Side-chain swaps in an antibody Fv against a PqqD family protein

The target is a PqqD family protein from Actinomycetes: MSEEPTIRLRPGAVSWREAEGEVIALDLGTSDYLGVNATGAALWTRIAEGSTEAELVGVLQAQFDVSADRAAADVAAFVGDLRTRGLLET

The starting Fv, with its heavy chain (HC) and light chain (LC) each numbered sequentially, is: VH: QVQLLQGGAGLLKPSETLSLTCAVYGGSVRDMIISWIRQPPGKGLEWIGEINNSGRTNYNPSLESRISISVDTSKNQVFLRVRFVTAADTAVYFCSGITSPEETGEPEEIWGQGTMVTVSS VL: DIVMTQSPLSLPVTPGEPASISCRSSQSLREILGYSALVWYLQKPGQAPHLLIYLASIRASGVPGRFSGSGSGTDFTLKISRVEVEDVGVYYCMQDRQRPHTFGQGTKLEIK

Here is the predicted structure of the unmutated complex.
Amino acid sequence: MSEEPTIRLRPGAVSWREAEGEVIALDLGTSDYLGVNATGAALWTRIAEGSTEAELVGVLQAQFDVSADRAAADVAAFVGDLRTRGLLET
Amino acid sequence: QVQLLQGGAGLLKPSETLSLTCAVYGGSVRDMIISWIRQPPGKGLEWIGEINNSGRTNYNPSLESRISISVDTSKNQVFLRVRFVTAADTAVYFCSGITSPEETGEPEEIWGQGTMVTVSS
Amino acid sequence: DIVMTQSPLSLPVTPGEPASISCRSSQSLREILGYSALVWYLQKPGQAPHLLIYLASIRASGVPGRFSGSGSGTDFTLKISRVEVEDVGVYYCMQDRQRPHTFGQGTKLEIK
């Protein structure tokens, strides 16, 4: 009965808006503008509410016709990049 | 609505320390990332460095040993210091600030008016 | 450091005509999130630069619709569909993919 950790944006880390199925954001710690395409935006909006890695994989499989292995790899890369940028709760 | 107003000495001798200020009006330095950029006469722009809203700095490696950027939140000001100046430091110096209002999520970038700094020989 | 190269360096234009400015980077500016970390500025005579375009293609608030940015990776273009007299100045591209941020040499747009 193991529970996956919740992946969530750190409060105050980023200011963002959704536009046309994509995300435009400003990293408030680095001043970097971030643009997130439709695939990443689907993950981003779920992470903003709080999500698990398994749920994110499911989002990609449901919306983008990718294999489970490909979806897991893409989620790991996306979440890893956000974590490296310091945008996630610890 | 937010404005950045610059101040500081414009004429220096070699080896002196350049000190410039960037004052924030109509907003708070705590809500902004402030950068310094310089432009030698007749030339392009060079990024000097930045200070974020938690006080962390990043500097251009070409200048890193001689510069410091700091913030005084009580005065709502950011400072640039460049030590051991030479004629090569002659430029217009700009501060630039980025903020993003929570209600809109729309980034805003504001530049100060620039300060001409001349290092005599 | 990422080297940014603009062309042309001088661009005389007749008002009402289109203009196009090219910017190339020595390295890809594409982020893993999908967009390219390229910014366009205009420095009007006697003024500080001001933001036109960020993320290669997103117009900043208040920038007229005649300005558009395109491109990805290493090749980028700023277009002005109909040049106005007020558009004169020096246009700079800048990368914010990595520190230090670096600028192109500038393109001086002037009325001929």

All structures and outcomes described here are computed predictions that have not been checked by measurement.

The first variant combines HC N53S, S100A and G105Y with LC R99K. HC Ser100 hydrogen-bonds to target Ser15, while HC Asn53 and Gly105 only graze the target. LC Arg99 hydrogen-bonds to the target's Thr30 backbone and forms a salt bridge with its Asp32. The variant is predicted to engage the target about as strongly as the starting Fv, which remains the working design. LC Lys99 keeps the backbone bond, but the salt bridge and the Ser15 bond disappear, suggesting that neither is essential.

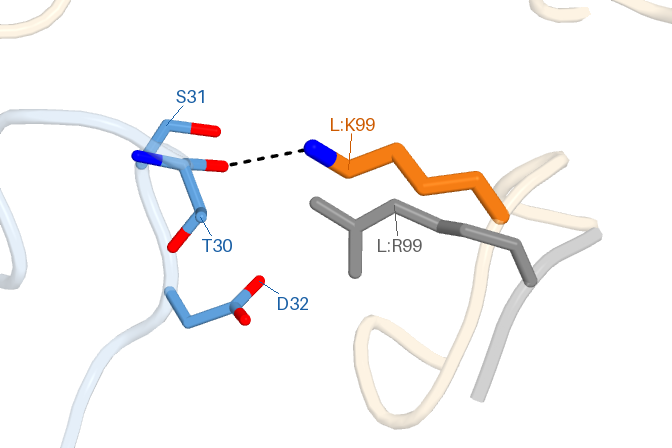
LC R99K beside target Thr30, Ser31 and Asp32, with the old side chain gray, the new one orange and target residues blue. In every panel, a dashed line is a polar contact in that particular model; the discussion ignores those that don't recur across predictions.

HC D31E and N53S alter an aspartate with no stable target contact and an asparagine that brushes target Leu28. With these swaps, engagement will likely be preserved, and neither is kept. HC Glu31 and Ser53 contact the target as little as their predecessors, which probably explains the indifference.

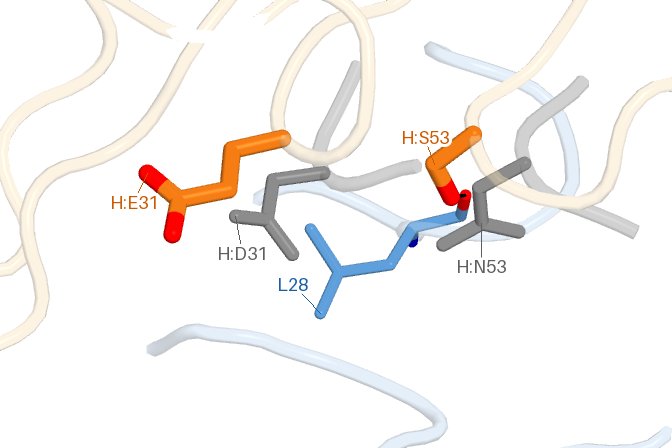
HC N53S and D31E, shown with target Leu28.

LC R97L and R99Y replace two arginines: Arg97 has no lasting target contact, whereas Arg99 holds target Thr30 and Asp32. The pair weakens predicted binding and is dropped. The complex cannot be modelled reliably, so the new contacts are unknown. Since lysine is tolerated at LC 99, a flexible, positive side chain may suit the surroundings of acidic Asp32 better than a ring, though R97L could also contribute.

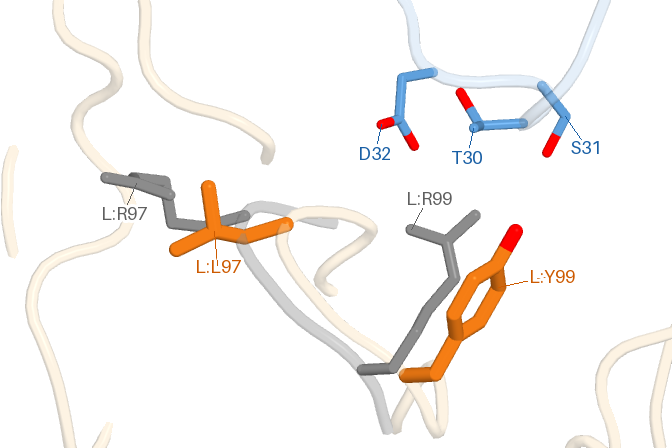
LC R99Y and R97L, shown with target Thr30, Ser31 and Asp32.

HC N52T and S100A change an asparagine that rests on target Gly29 and bonds to its backbone, and the serine bonded to target Ser15. The variant is computed to be roughly affinity-neutral and is not adopted. HC Thr52 still lies against Gly29, and HC Ala100 meets target Leu26. This nonpolar contact may offset the two lost hydrogen bonds, or those bonds may be worth little.

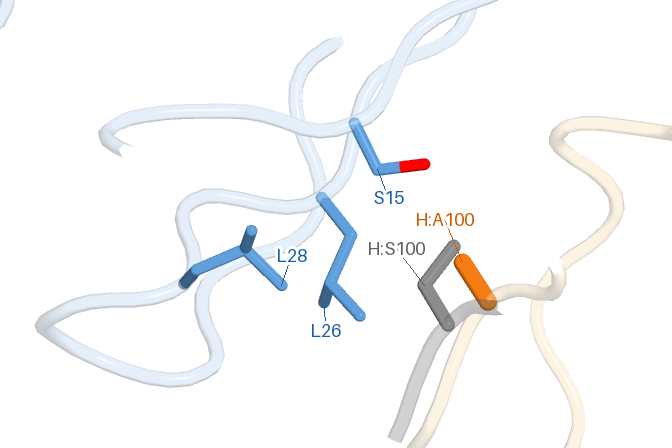
HC S100A beside target Ser15, Leu26 and Leu28.

LC L33I and Y35E both fall in CDR-L1. Leu33 leans on target Phe78, and Tyr35 covers target Glu22 and Gly35, hydrogen-bonding to the former. The variant shows reduced binding in the model and is set aside. No dependable structure emerges, but a glutamate at LC 35 would give up the ring's packing and could repel Glu22. The branched isoleucine may share responsibility.

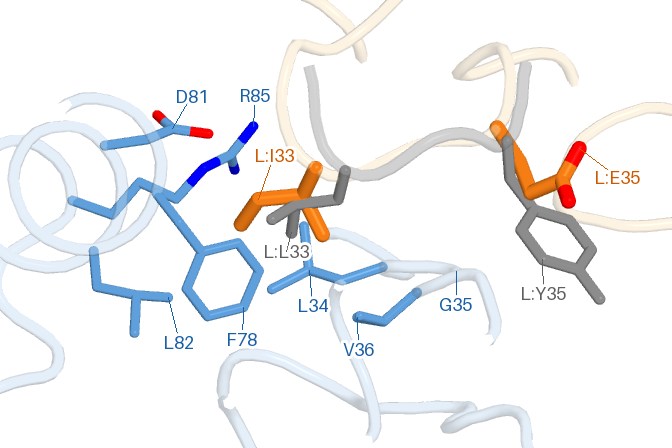
LC L33I and Y35E, shown with target Gly35, Phe78 and their neighbours.

HC I98V shortens a side chain touching target Leu26, and the accompanying LC H101Y enlarges one with no consistent target contact. The predicted outcome is a loss of affinity, so the working design stands. The variant's placement is uncertain. Valine may reach Leu26 less well, or the tyrosine may disturb nearby binder loops.

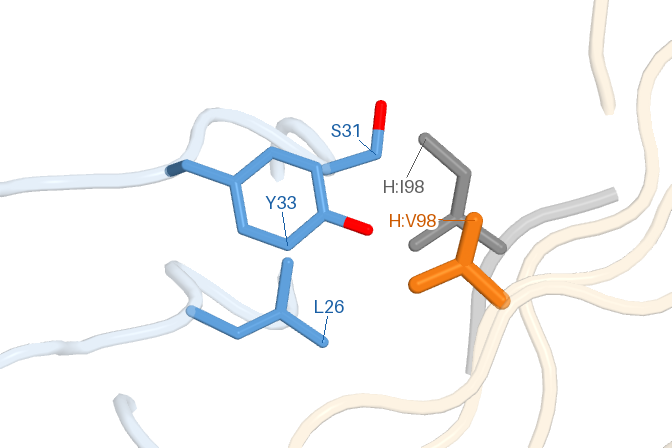
HC I98V beside target Leu26, Ser31 and Tyr33.

LC Y35F and R99K remove the hydroxyl from the tyrosine bonded to target Glu22 and replace the arginine paired with target Asp32. This variant is expected to engage about as strongly as the working design and is not carried forward. LC Phe35 contacts target Glu22, Gly35 and Val36 and makes a main-chain bond with Gly35. LC Lys99 again keeps only the Thr30 bond, and HC Glu50 gains one to target Ser31. In this pose, the ring at LC 35 seems to matter more than its hydroxyl.

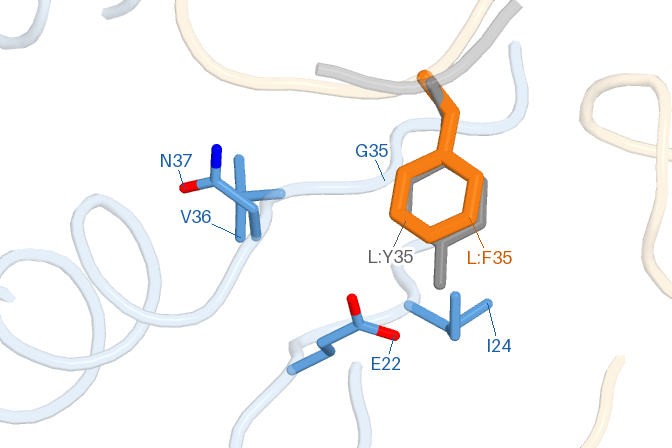
LC Y35F beside target Glu22, Gly35 and Val36.

HC P107Y and E109S alter two partners of target Tyr33: the proline sits against it and the glutamate hydrogen-bonds to it. If the binder takes on both swaps, engagement will likely be impaired, and they are discarded. Without a trustworthy pose the cause is open, but losing the proline's rigidity and the glutamate's reach could loosen the hold of CDR-H3 on Tyr33.

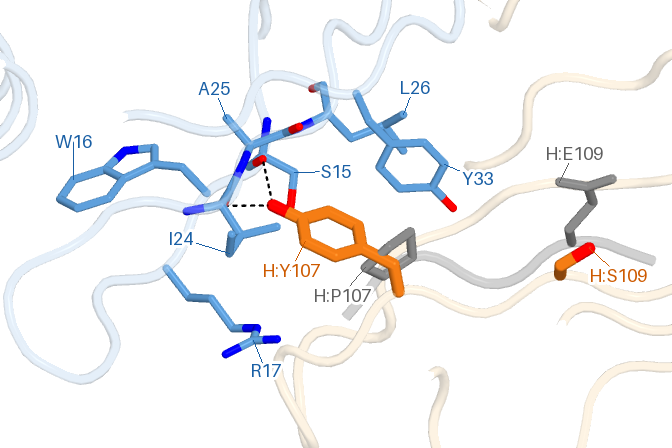
HC P107Y and E109S, shown with target Ser15, Arg17, Ile24 and Tyr33.

HC I98V and S100R come with LC G34D and D96V. HC Ile98 and Ser100 contact target Leu26 and Ser15, respectively; LC Gly34 skims target Gly35, and LC Asp96 skims target Asp32 and Tyr33. The set weakens modelled binding and is not kept. Its contacts cannot be assigned with confidence. Arginine may crowd a site where small residues fit, and I98V appears in a second weakened variant, but neither swap is isolated.

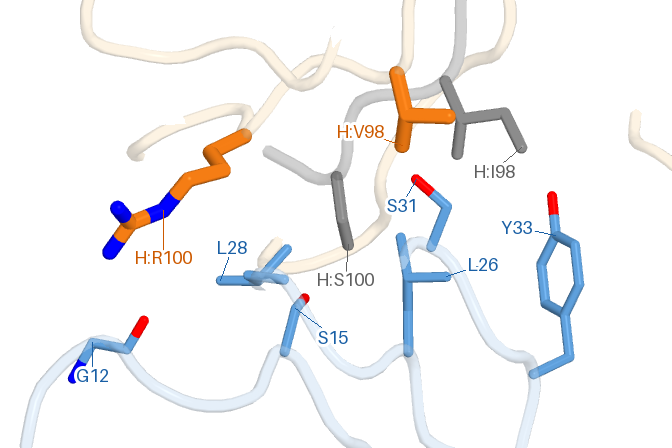
HC S100R and I98V, shown with target Ser15, Leu26, Leu28 and Tyr33.

HC N52T and G105Y come with LC L33K and I58F. HC Asn52 bonds to the backbone of target Gly29, and HC Gly105 lightly touches target Ser15 to Arg17. LC Leu33 and Ile58 rest on target Phe78 and Ile24, respectively. The combination is predicted to be strongly affinity-enhancing and becomes the working design.

The binder shifts on the target. HC Tyr105 lies against target Trp16, and its backbone bonds to Ser15 and Trp16. LC Lys33 forms a salt bridge with target Glu22, LC Phe58 covers target Arg17 and Ala19, and HC Thr52 keeps the Gly29 bond while reaching target Thr30. Elsewhere, HC Asp31 and Asn53 pick up target Gly12 and HC Glu50 bonds to target Ser31, while HC Pro107 and Glu109 release Tyr33 and HC Ser100 loses its Ser15 bond. New aromatic packing and charge pairing plausibly drive the gain. Both HC swaps occur in earlier neutral variants, which points to the LC swaps or to cooperation among the four.

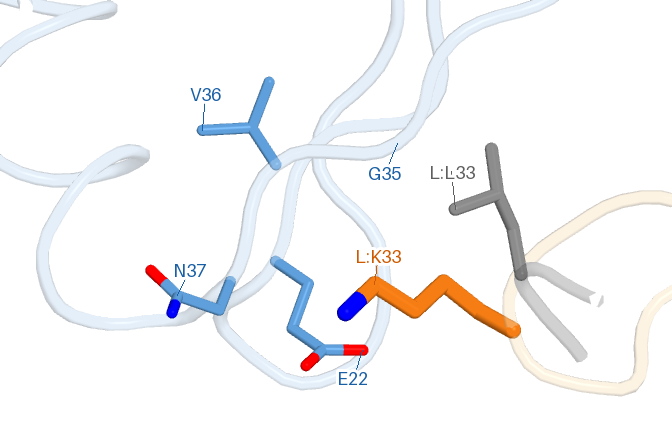
LC L33K beside target Glu22, Gly35 and Val36, with the old binder laid onto the new pose.

LC Y54F and D96K change residues that now hydrogen-bond to and lie against target Arg17 and Tyr33, respectively. The variant shows reduced predicted binding and is dropped. LC Phe54 keeps its packing but loses the bond, and LC Lys96 makes no stable contact. HC Glu106 also stops packing against Arg17, and LC Arg99 loses its Thr30 bond. The missing polar contacts probably account for the decline, although the lost hydroxyl cannot be separated from the charge reversal.

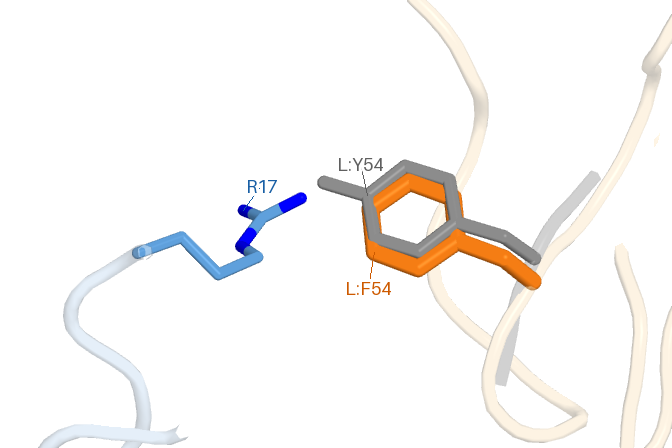
LC Y54F beside target Arg17.

HC D31E and P107L replace an aspartate resting on target Gly12 and a proline that now just grazes target Ser15. The prediction is a gain of affinity, and both swaps are carried forward. HC Glu31 keeps the Gly12 contact and the backbone of HC Leu107 bonds to Ser15, while HC Glu106 loses its packing and salt bridge with target Arg17. Replacing proline frees a backbone NH and relaxes the loop, which may permit the new bond.

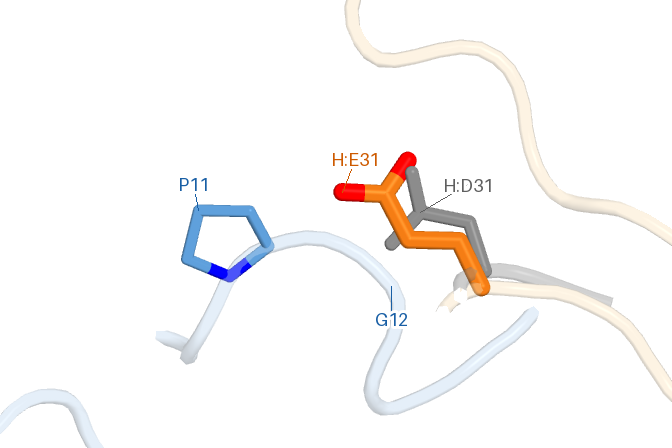
HC D31E beside target Pro11 and Gly12.

HC S100A is next paired with LC E31K. The serine now touches target Ser15 and bonds to the Val14 backbone, and the glutamate lies against target Tyr33. The variant is predicted to engage more strongly than the working design and replaces it. HC Ala100 retains only the Ser15 contact, and LC Lys31 scarcely reaches Tyr33. LC Ile32 gains target Gly35, while HC Ile98 slips off Leu26. These contacts do not readily explain the improvement.

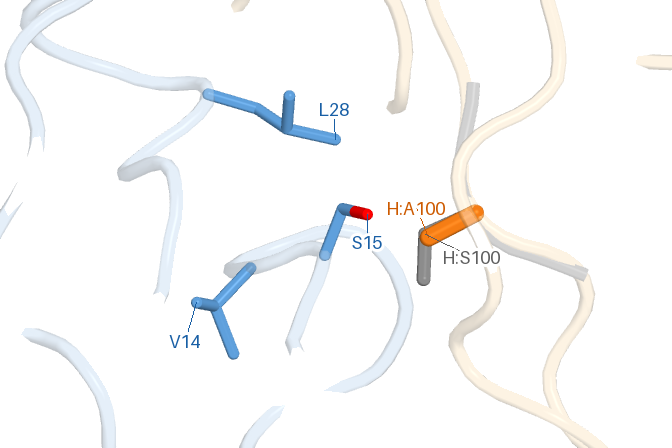
HC S100A beside target Val14, Ser15 and Leu28.

HC N53S and LC I32V shorten two side chains. HC Asn53 touches target Leu28 and bonds to the backbones of Gly12, Leu28 and Gly29; LC Ile32 spans target Tyr33 to Gly35. With these swaps, engagement will likely be enhanced, and both are kept. HC Ser53 trades the Gly12 bond for a second bond to Leu28, and LC Val32 trades Gly35 for target Ile24. HC Ile98 regains Leu26, and LC Asp96 gains packing against Tyr33. The smaller residues may let the surfaces settle closer together.

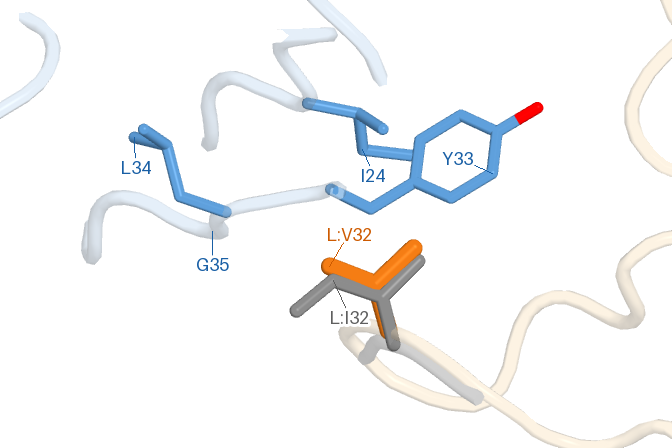
LC I32V beside target Ile24, Tyr33, Leu34 and Gly35.

HC E31R and R56G change residues that rest on target Gly12 and Thr30, respectively. The variant is computed to be about affinity-neutral, leaving the working design in place. HC Arg31 reaches target Pro11 as well as Gly12, HC Gly56 loses Thr30, and HC Ile98 again leaves Leu26. The gains and losses may cancel, or each may be minor.

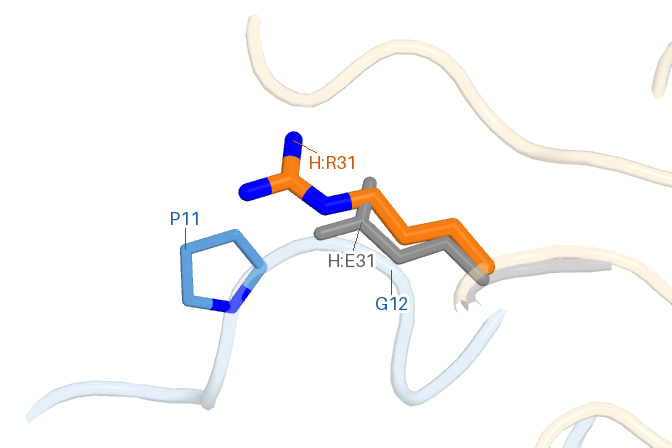
HC E31R beside target Pro11 and Gly12.

The best design overall carries HC D31E, N52T, N53S, S100A, G105Y and P107L with LC E31K, I32V, L33K and I58F. It is predicted to bind far better than the starting Fv, through a confidently modelled interface.

Its sequence is: VH: QVQLLQGGAGLLKPSETLSLTCAVYGGSVREMIISWIRQPPGKGLEWIGEITSSGRTNYNPSLESRISISVDTSKNQVFLRVRFVTAADTAVYFCSGITAPEETYELEEIWGQGTMVTVSS VL: DIVMTQSPLSLPVTPGEPASISCRSSQSLRKVKGYSALVWYLQKPGQAPHLLIYLASFRASGVPGRFSGSGSGTDFTLKISRVEVEDVGVYYCMQDRQRPHTFGQGTKLEIK

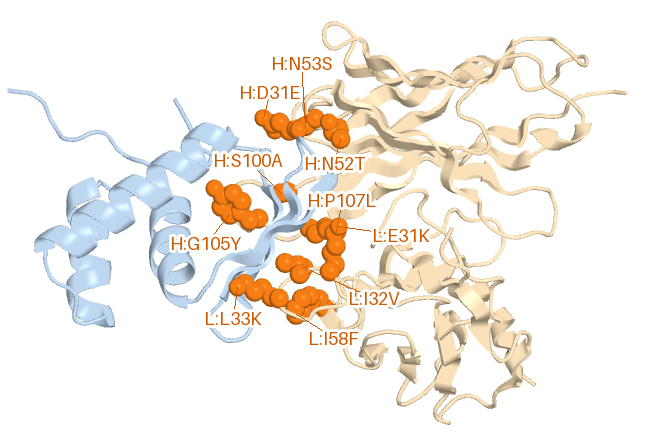
The final complex, with the target pale blue, the binder pale orange and side chains that differ from the start as orange spheres.

The predictions favor a binder that pairs with the target's exposed backbone and covers the adjoining side chains, although swaps made in groups leave individual contributions uncertain. At target Ser15 and Trp16, they favor an aromatic residue at HC 105, a small one at HC 100 and a non-proline residue such as leucine at HC 107. The target loop from Leu28 to Thr30 suits small hydroxyl-bearing residues at HC 52 to 54. Target Ile24, Leu26 and Tyr33 take aliphatic packing from HC 33 and 98 and LC 32 and 55. Target Arg17 and Ala19 suit rings, with tyrosine at LC 54 and phenylalanine at LC 58. Positive residues at LC 33 and 99 complement target Glu22 and Asp32, while LC Asp96 and HC Glu50 hydrogen-bond to target Tyr33 and Ser31.

The predictions disfavor combinations that put an acid at LC 35, remove both positive charges at LC 97 and 99, shorten HC Ile98, place arginine at HC 100, or reverse the charge at LC 96 while removing the LC 54 hydroxyl. HC P107Y with E109S is also disfavored in the starting pose. Swaps that look neutral in one pose can form part of a predicted gain in another, so each is best judged against its current neighbours.